Nanobody substitutions against a TIGR04076 family protein

The nanobody covered a helical face of its target, a TIGR04076 family protein from Bacillota, together with the loops beside it. Alanine and leucine made the middle of this surface largely nonpolar, while charged side chains lay around its edges. Nothing was measured for binding: every structure and effect described here came from a computational prediction.

Target sequence: METEKCYDVKITILKKLKVEDIHKDYAKDNIPVICAKGQEGDEYISKNCEMPDKFCAGAWEGLKSKVALLASGGNSPYVKQDGTAIHSCNDGLHPVIYKLERIEA

Starting nanobody: QVQLQESGGGLVQPGGSLRLSCAASGLTDSILAMGWFRQAPGKEREFVAMIRTGSGKTDYADSVKGRFTISRDNGKNTVYLQMDSLKPEDTAVYYCAARVFIDVNPRKIKLIFSWGQGTQVTVSS

Folding the sequences together gives this model.
């Protein structure tokens, strides 16, 4: 049966990480040691599996399959709470940890 | 694109058993769940069973609980439907289904079903 549910998903910047040893060894000059985009606690809503306005396109590319998982009603196999997933962006020099939460309305 | 190939249908007497198989190929990393729907003549297609690829959680229609078992092959994109204690009312075309995501554009994805061609199951004396 085609009872398609496509839940909205909230995306929160949970933590910005420093990887100072890696950054020192490999980053070019001018590359910041911590991500400059957004701040911890900033929230975005993905509606109908669409990238939120003003959201980082690079982060979206890494997160969109996990948004799809939650939007379909699925749950992370690694996280305690149903409807929540924890993932990072793809950047290895100043990684950002995101919390994804299905909005059940 | 995801392609689904069913097999295992046939004719069986009431009380008998059949095992259906469905192999997925193509962009299988986009699959969120796989399962089975069925359609009897003159009726709407109805949900039978589904297994989620990440968690392995299963879900069944009430009419088949305790008689049908969905499972997934380790390391492969193949799902199985073991059908035991078959009844005449289980007679239908069984369709493999996959819940998949597709890229619509760089900013948007969409959730759809991909469908197999169907395999006939007939439960009759």
């Amino acid at each position: 049966m085609e009872t398609e549910k496509c839940y909205d998903v909230k995306i929160t910047i949970l933590k910005k990480l420093k990887v100072e040893d890696i950054h020192k060894d490999y980053a070019k000059d001018n590359i910041p040691v911590i991500c400059a985009k957004g701040q911890e606690g900033d929230e975005y809503i993905s509606k109908n599996c669409e990238m939120p306005d003003k959201f980082c396109a690079g982060a979206w590319e890494g997160l969109k399959s996990k948004v799809a998982l939650l939007a379909s009603g699925g749950n992370s196999p690694y996280v305690k709470q149903d409807g929540t997933a924890i993932h990072s962006c793809n950047d290895g020099l100043h990684p950002v940890i995101y919390k994804l939460e299905r909005i059940e309305a | 694109q995801v392609q689904l190939q069913e097999s295992g249908g046939g004719l069986v007497q009431p009380g008998g058993s059949l095992r259906l198989s469905c192999a997925a190929s193509g962009l299988t990393d986009s699959i969120l769940a796989m399962g089975w729907f069925r359609q009897a003549p003159g009726k709407e297609r109805e949900f039978v069973a589904m297994i989620r690829t990440g968690s392995g959680k299963t879900d069944y229609a009430d009419s088949v609980k305790g008689r049908f078992t969905i499972s997934r092959d380790n390391g492969k994109n193949t799902v199985y439907l073991q059908m035991d204690s078959l009844k005449p009312e289980d007679t239908a075309v069984y369709y493999c289904a996959a819940r998949v995501f597709i890229d619509v554009n760089p900013r948007k994805i969409k959730l759809i079903f991909s469908w197999g061609q169907g395999t006939q199951v007939t439960v009759s004396s």

Residues are numbered sequentially along each chain, not by an antibody scheme. At the start, the binder's CDR1 placed L32 against target A68 and L69, and CDR2 laid R52 over target G73 and G74. CDR3 reached across the helix to the target loop containing C49, E50 and M51. Each round changed the binder and was compared with the reference, the best design up to that point.

Round 1 made D103E in CDR3, which was predicted to be harmless. Aspartate and the longer glutamate both formed a salt bridge with target K64, so this pairing seemed to tolerate an extra methylene. Binder R107 lost its salt bridge to target D53 and binder I109 lost some packing, without evident net cost. The reference stayed.

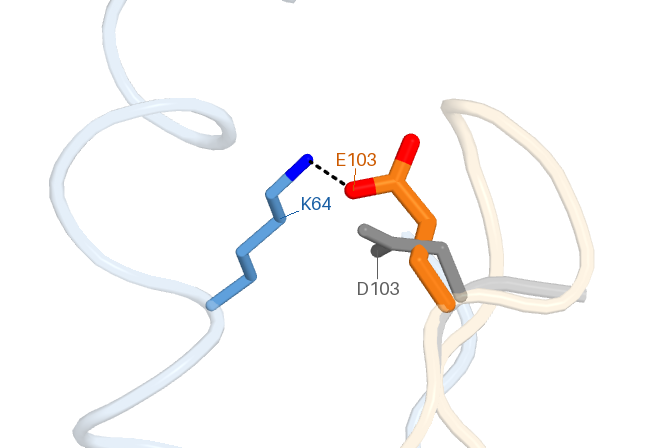
D103E beside target K64, with the old side chain in gray, the new one in orange and target residues in blue. The close-ups each come from a single predicted structure, whose polar contacts are dashed; the description keeps to bonds found in a majority of the models.

Round 2 combined L32I + R99V + R107Y, and the predicted effect was strongly negative. Binder L32 had rested on the target helix, R99 had only grazed target E4 and K5, and R107 had held target M51 and D53. The variant could not be placed reliably on the target, and no single substitution could be blamed.

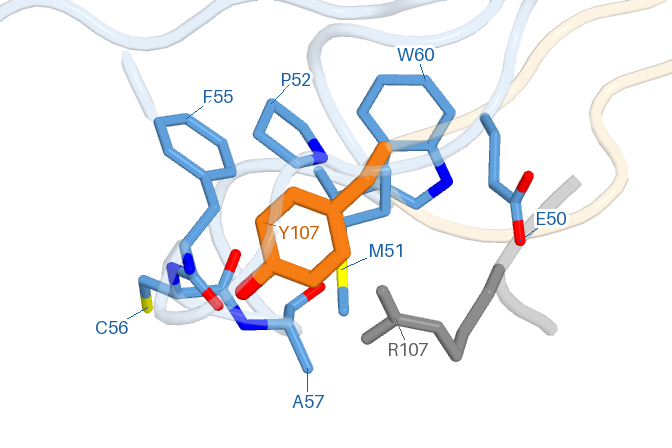
R107Y, laid onto the earlier design's pose, near target E50, M51, P52 and W60.

In round 3, L111A in CDR3 was predicted to be very harmful. The leucine had nestled among target C6, C49, A68, A71 and S72, and the alanine variant gave no dependable complex. A lone methyl group probably left too much of this mostly nonpolar pocket empty.

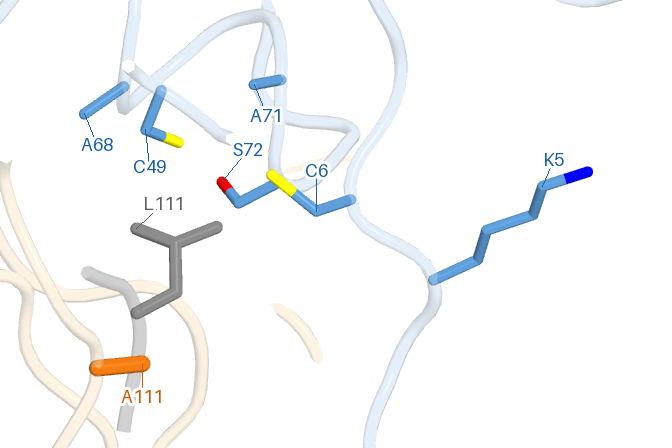
L111A among target C6, C49, A68, A71 and S72.

Round 4 tested R52W in CDR2, and the prediction was that it helped. Arginine had lain on target G73 and G74; tryptophan kept both and also reached L69 and S72. Glycines leave the backbone exposed, which likely suited a broad, flat ring. Binder M50 and D59 also came against target M1, and binder S55 against target P77. This design became the reference.

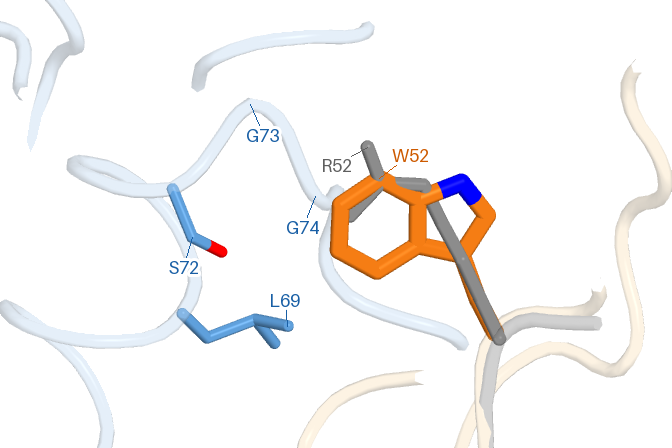
R52W beside target L69, S72, G73 and G74.

Round 5 introduced K108F in CDR3, with a negative predicted effect. Both side chains lay against target E50, but phenylalanine offered no positive charge to complement that acid. Nearby contacts shifted as well: binder D103 approached the like-charged target E61, and binder L111 lost target A68. The substitution was dropped.

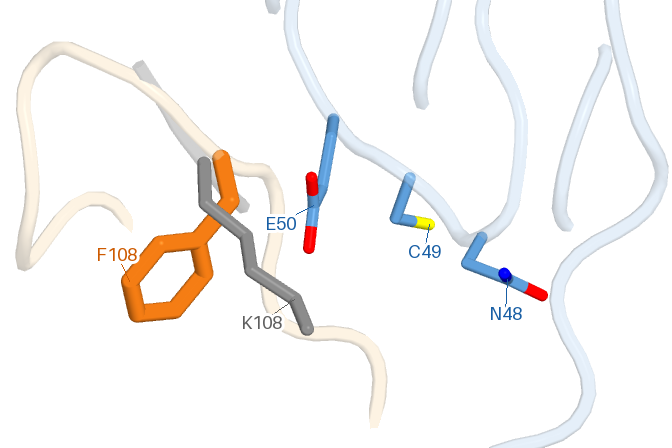
K108F next to target N48, C49 and E50.

For L32D in round 6, the predicted harm was large. The CDR1 leucine had covered target A68 and L69, and with aspartate no convincing binding arrangement emerged. Burying a carboxylate against nonpolar side chains costs it its surrounding water, a plausible reason for the loss.

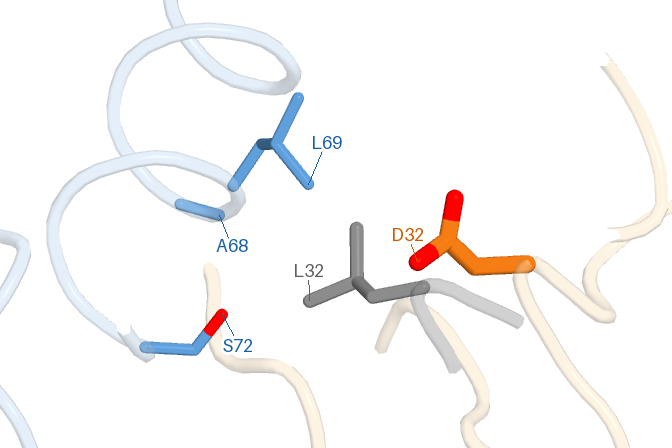
L32D facing target A68, L69 and S72.

Round 7 made M50F in CDR2, and the predicted effect was neutral. Methionine and phenylalanine each leaned on target M1, with no other change in contacts. Either hydrophobic group apparently served at this tip of the target chain, and the reference kept methionine.

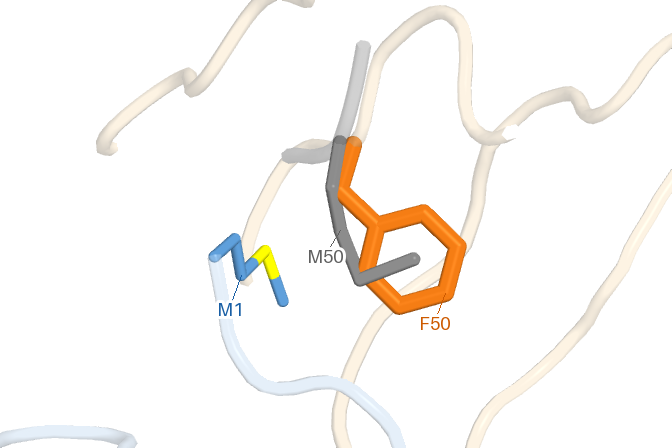
M50F alongside target M1.

K108R, in round 8, was predicted to be harmless. Arginine rested against target E50 just as lysine had. Set beside the phenylalanine result, this suggested that a long, positive side chain suited the position, with little preference between the two. Lysine was retained.

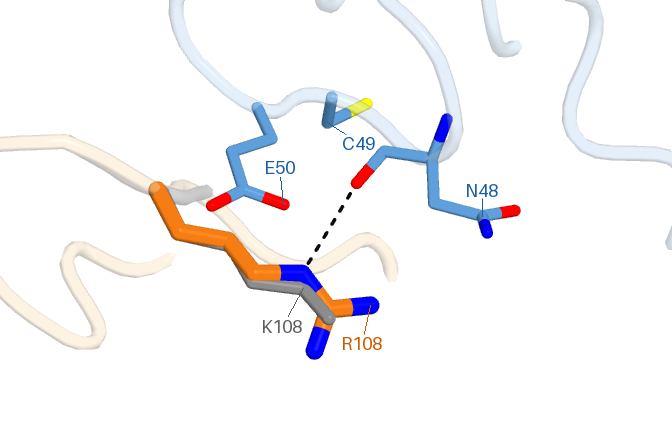
K108R next to target N48, C49 and E50.

Round 9 brought F113Y in CDR3, which was predicted to be helpful. Phenylalanine had simply touched target T3. Tyrosine packed against both T3 and E4 and hydrogen-bonded to the T3 backbone, while binder R99 gave up its own bond to that backbone. The added hydroxyl seemed well matched to this polar stretch, and the variant became the reference.

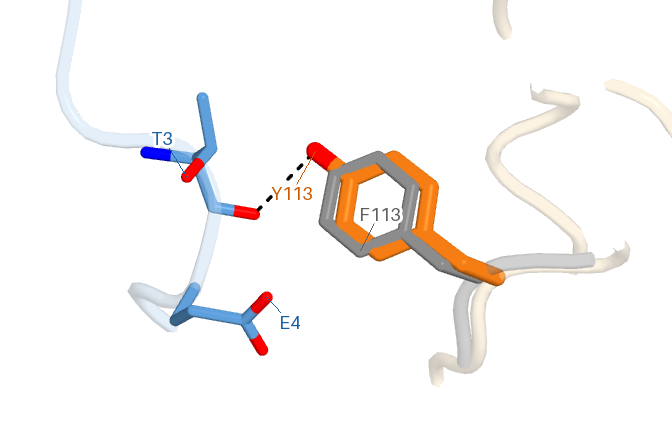
F113Y beside target T3 and E4.

Round 10 tried R107L in CDR3, and the predicted effect was sharply negative. Leucine preserved the backbone pairing and packing with target M51, but lost arginine's additional hydrogen bond to the M51 backbone and its salt bridge to target D53. That bridge had also vanished in round 1 without penalty, so it was an incomplete explanation. A branched, uncharged side chain may simply have fitted this acidic loop poorly.

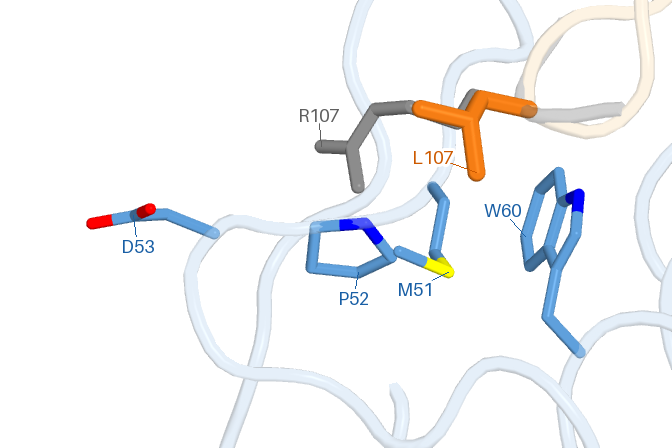
R107L near target M51, P52, D53 and W60.

In round 11, L32R + S55T + I109R was predicted to do serious harm, and no trustworthy complex resulted. Binder L32 had sat on the helix, S55 had touched target P77, and I109 had paired with the target C49 backbone while packing against C49, K64 and A68. Putting arginines into two hydrophobic contacts was a likely cause, though the substitutions could not be separated.

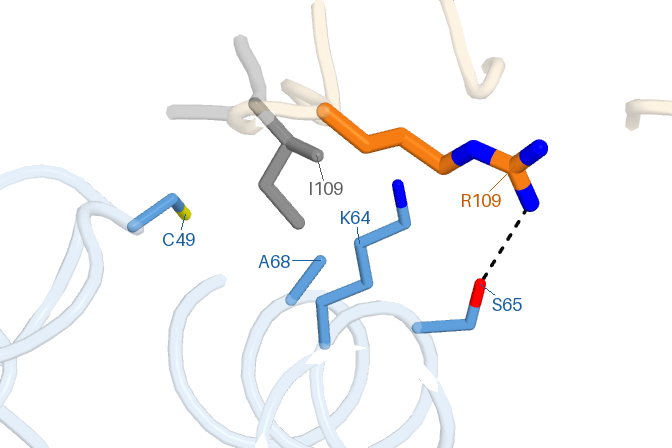
I109R among target C49, K64, S65 and A68.

Round 12 made S55D in CDR2, with no appreciable predicted effect. The position traded its contact with target P77 for packing and hydrogen bonds with target N75, including one between backbones. However, the new carboxylate lay near target D82, and binder W52 lost touch with target L69. Gains and costs may have cancelled, and the reference was unchanged.

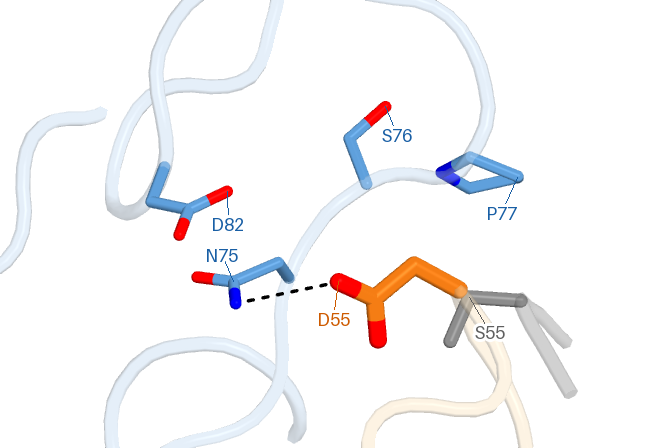
S55D near target N75, S76, P77 and D82.

The substitution in round 13, L32K, was predicted to be severely harmful. With lysine replacing the leucine that had covered target A68 and L69, the binder's position became uncertain. Both signs of charge had now fared badly here, pointing to a need for nonpolar contact.

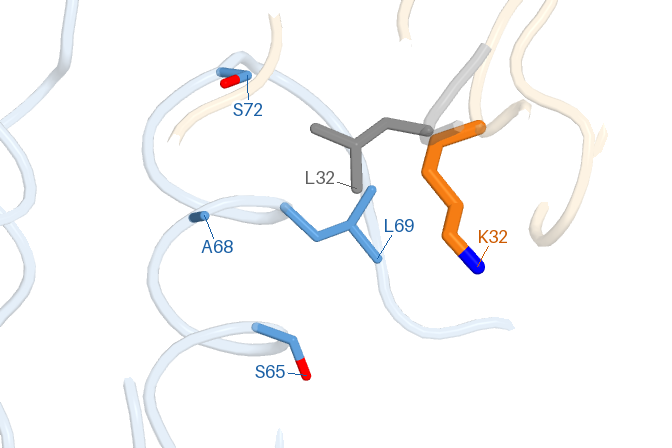
L32K facing target S65, A68, L69 and S72.

Round 14 joined W52Y + F101V + L111F, for a large negative predicted effect. Tyrosine at binder position 52 hydrogen-bonded to the target S72 backbone and stayed over the glycines, but lost tryptophan's packing on M1, L69 and S72. Valine hardly reached target A68, where F101 had covered both S65 and A68. Binder F111 touched the same pocket residues as leucine. Reduced coverage of the helix could explain the result, but strain from the bulkier F111 could not be excluded.

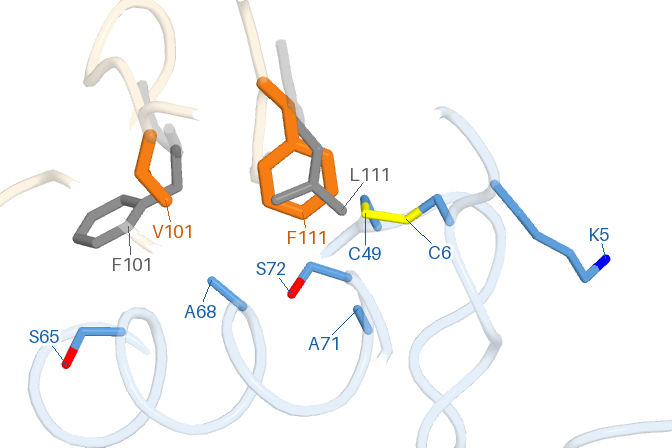
L111F and F101V with target C6, C49, S65, A68, A71 and S72.

Round 15 tested K108G, and the prediction was of substantial harm. Lysine had lain along target E50, whereas glycine made only glancing contact with target C49, E50 and W60. Besides removing charge and packing, glycine may have loosened CDR3 between positions 107 and 109, which both paired with the target backbone.

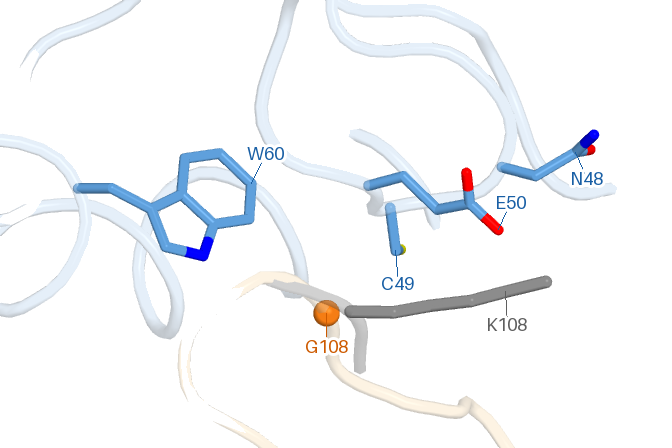
K108G near target N48, C49, E50 and W60.

For R99F + F101L + Y113E in round 16, the predicted effect was heavily negative, with no credible placement of the binder. Binder R99 had made only slight contacts, F101 had covered the helix, and Y113 had engaged target T3 and E4. Losing two aromatic contacts and bringing an acid toward E4 might each have contributed, but their shares were unknown.

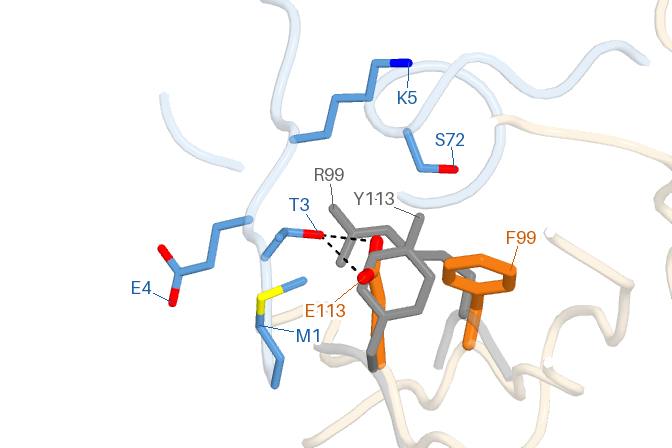
Y113E and R99F with target M1, T3, E4, K5 and S72.

Round 17 made R99L in CDR3, which was predicted to be harmless. Arginine had brushed target T3, E4, K5 and S72, and leucine brushed only S72. Framework residues F37 and F47 of the binder also lost contacts with the target's N-terminus. These peripheral interactions seemed to contribute little, and the reference kept arginine.

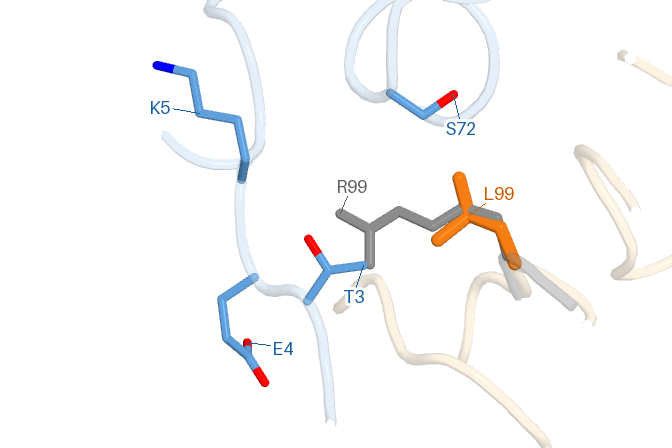
R99L near target T3, E4, K5 and S72.

Y113S, in round 18, was predicted to be harmful. Serine hydrogen-bonded to target E4 but gave up tyrosine's packing and its bond to the T3 backbone. Binder F37 and F47 also lost target T3, and W52 lost target L69. A hydroxyl alone was apparently not enough without the ring's reach and surface.

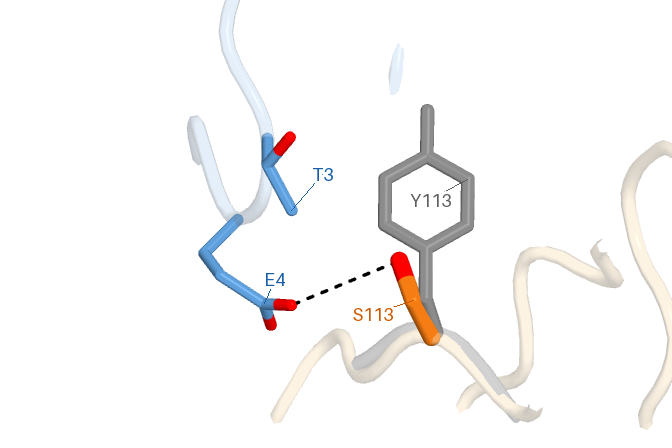
Y113S beside target T3 and E4.

Round 19 combined S55D + D59K + R107K, and the predicted effect was positive. Binder D55 again bonded to target N75, still near D82. In CDR2, D59 had touched target M1, whereas K59 formed a salt bridge with target E2. Binder K107 kept the backbone pairing and packing with target M51, though it lacked the same two polar contacts that leucine had lost. Binder W52 gained hydrogen bonds to target S72 while losing L69. Since S55D alone had been neutral, the new charge pair was a plausible contributor, but neither lysine was tested separately. This variant became the reference.

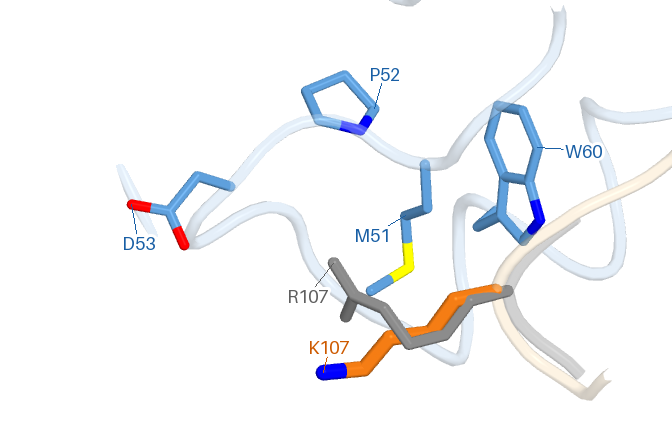
R107K near target M51, P52, D53 and W60.

The best design overall therefore carried R52W + S55D + D59K + R107K + F113Y. It was predicted to be far better than the starting nanobody, and its interface was modelled with confidence.

Final nanobody: QVQLQESGGGLVQPGGSLRLSCAASGLTDSILAMGWFRQAPGKEREFVAMIWTGDGKTKYADSVKGRFTISRDNGKNTVYLQMDSLKPEDTAVYYCAARVFIDVNPKKIKLIYSWGQGTQVTVSS

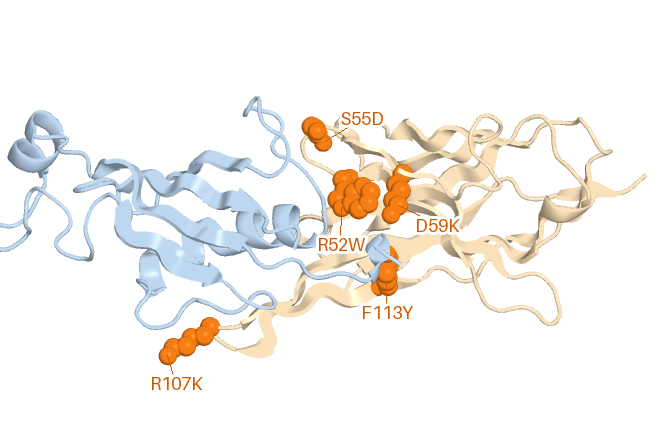
The whole final complex, with the target in pale blue, the binder in pale orange and side chains that differ from the start as orange spheres.

For this target, the predictions favored a hydrophobic center, with binder L32 on target A68 and L69 and binder L111 in the pocket by target C6, C49, A71 and S72. Binder F101 and I109 completed that cover, although neither was varied alone. Aromatic side chains were favored on the flanks: tryptophan at binder position 52 over the target's glycine loop, and tyrosine at 113 against target T3.

Along the acidic target loop, the predictions favored long, positive side chains at binder positions 107 and 108, with the backbones of 107 and 109 paired to target M51 and C49. Either acid served at 103 opposite target K64, and lysine at 59 plausibly complemented target E2. Binder positions 50, 55 and 99 tolerated the single substitutions tried. The changes predicted to be best avoided were a charge at 32, a small side chain at 111 or 113, leucine at 107, and glycine or phenylalanine at 108.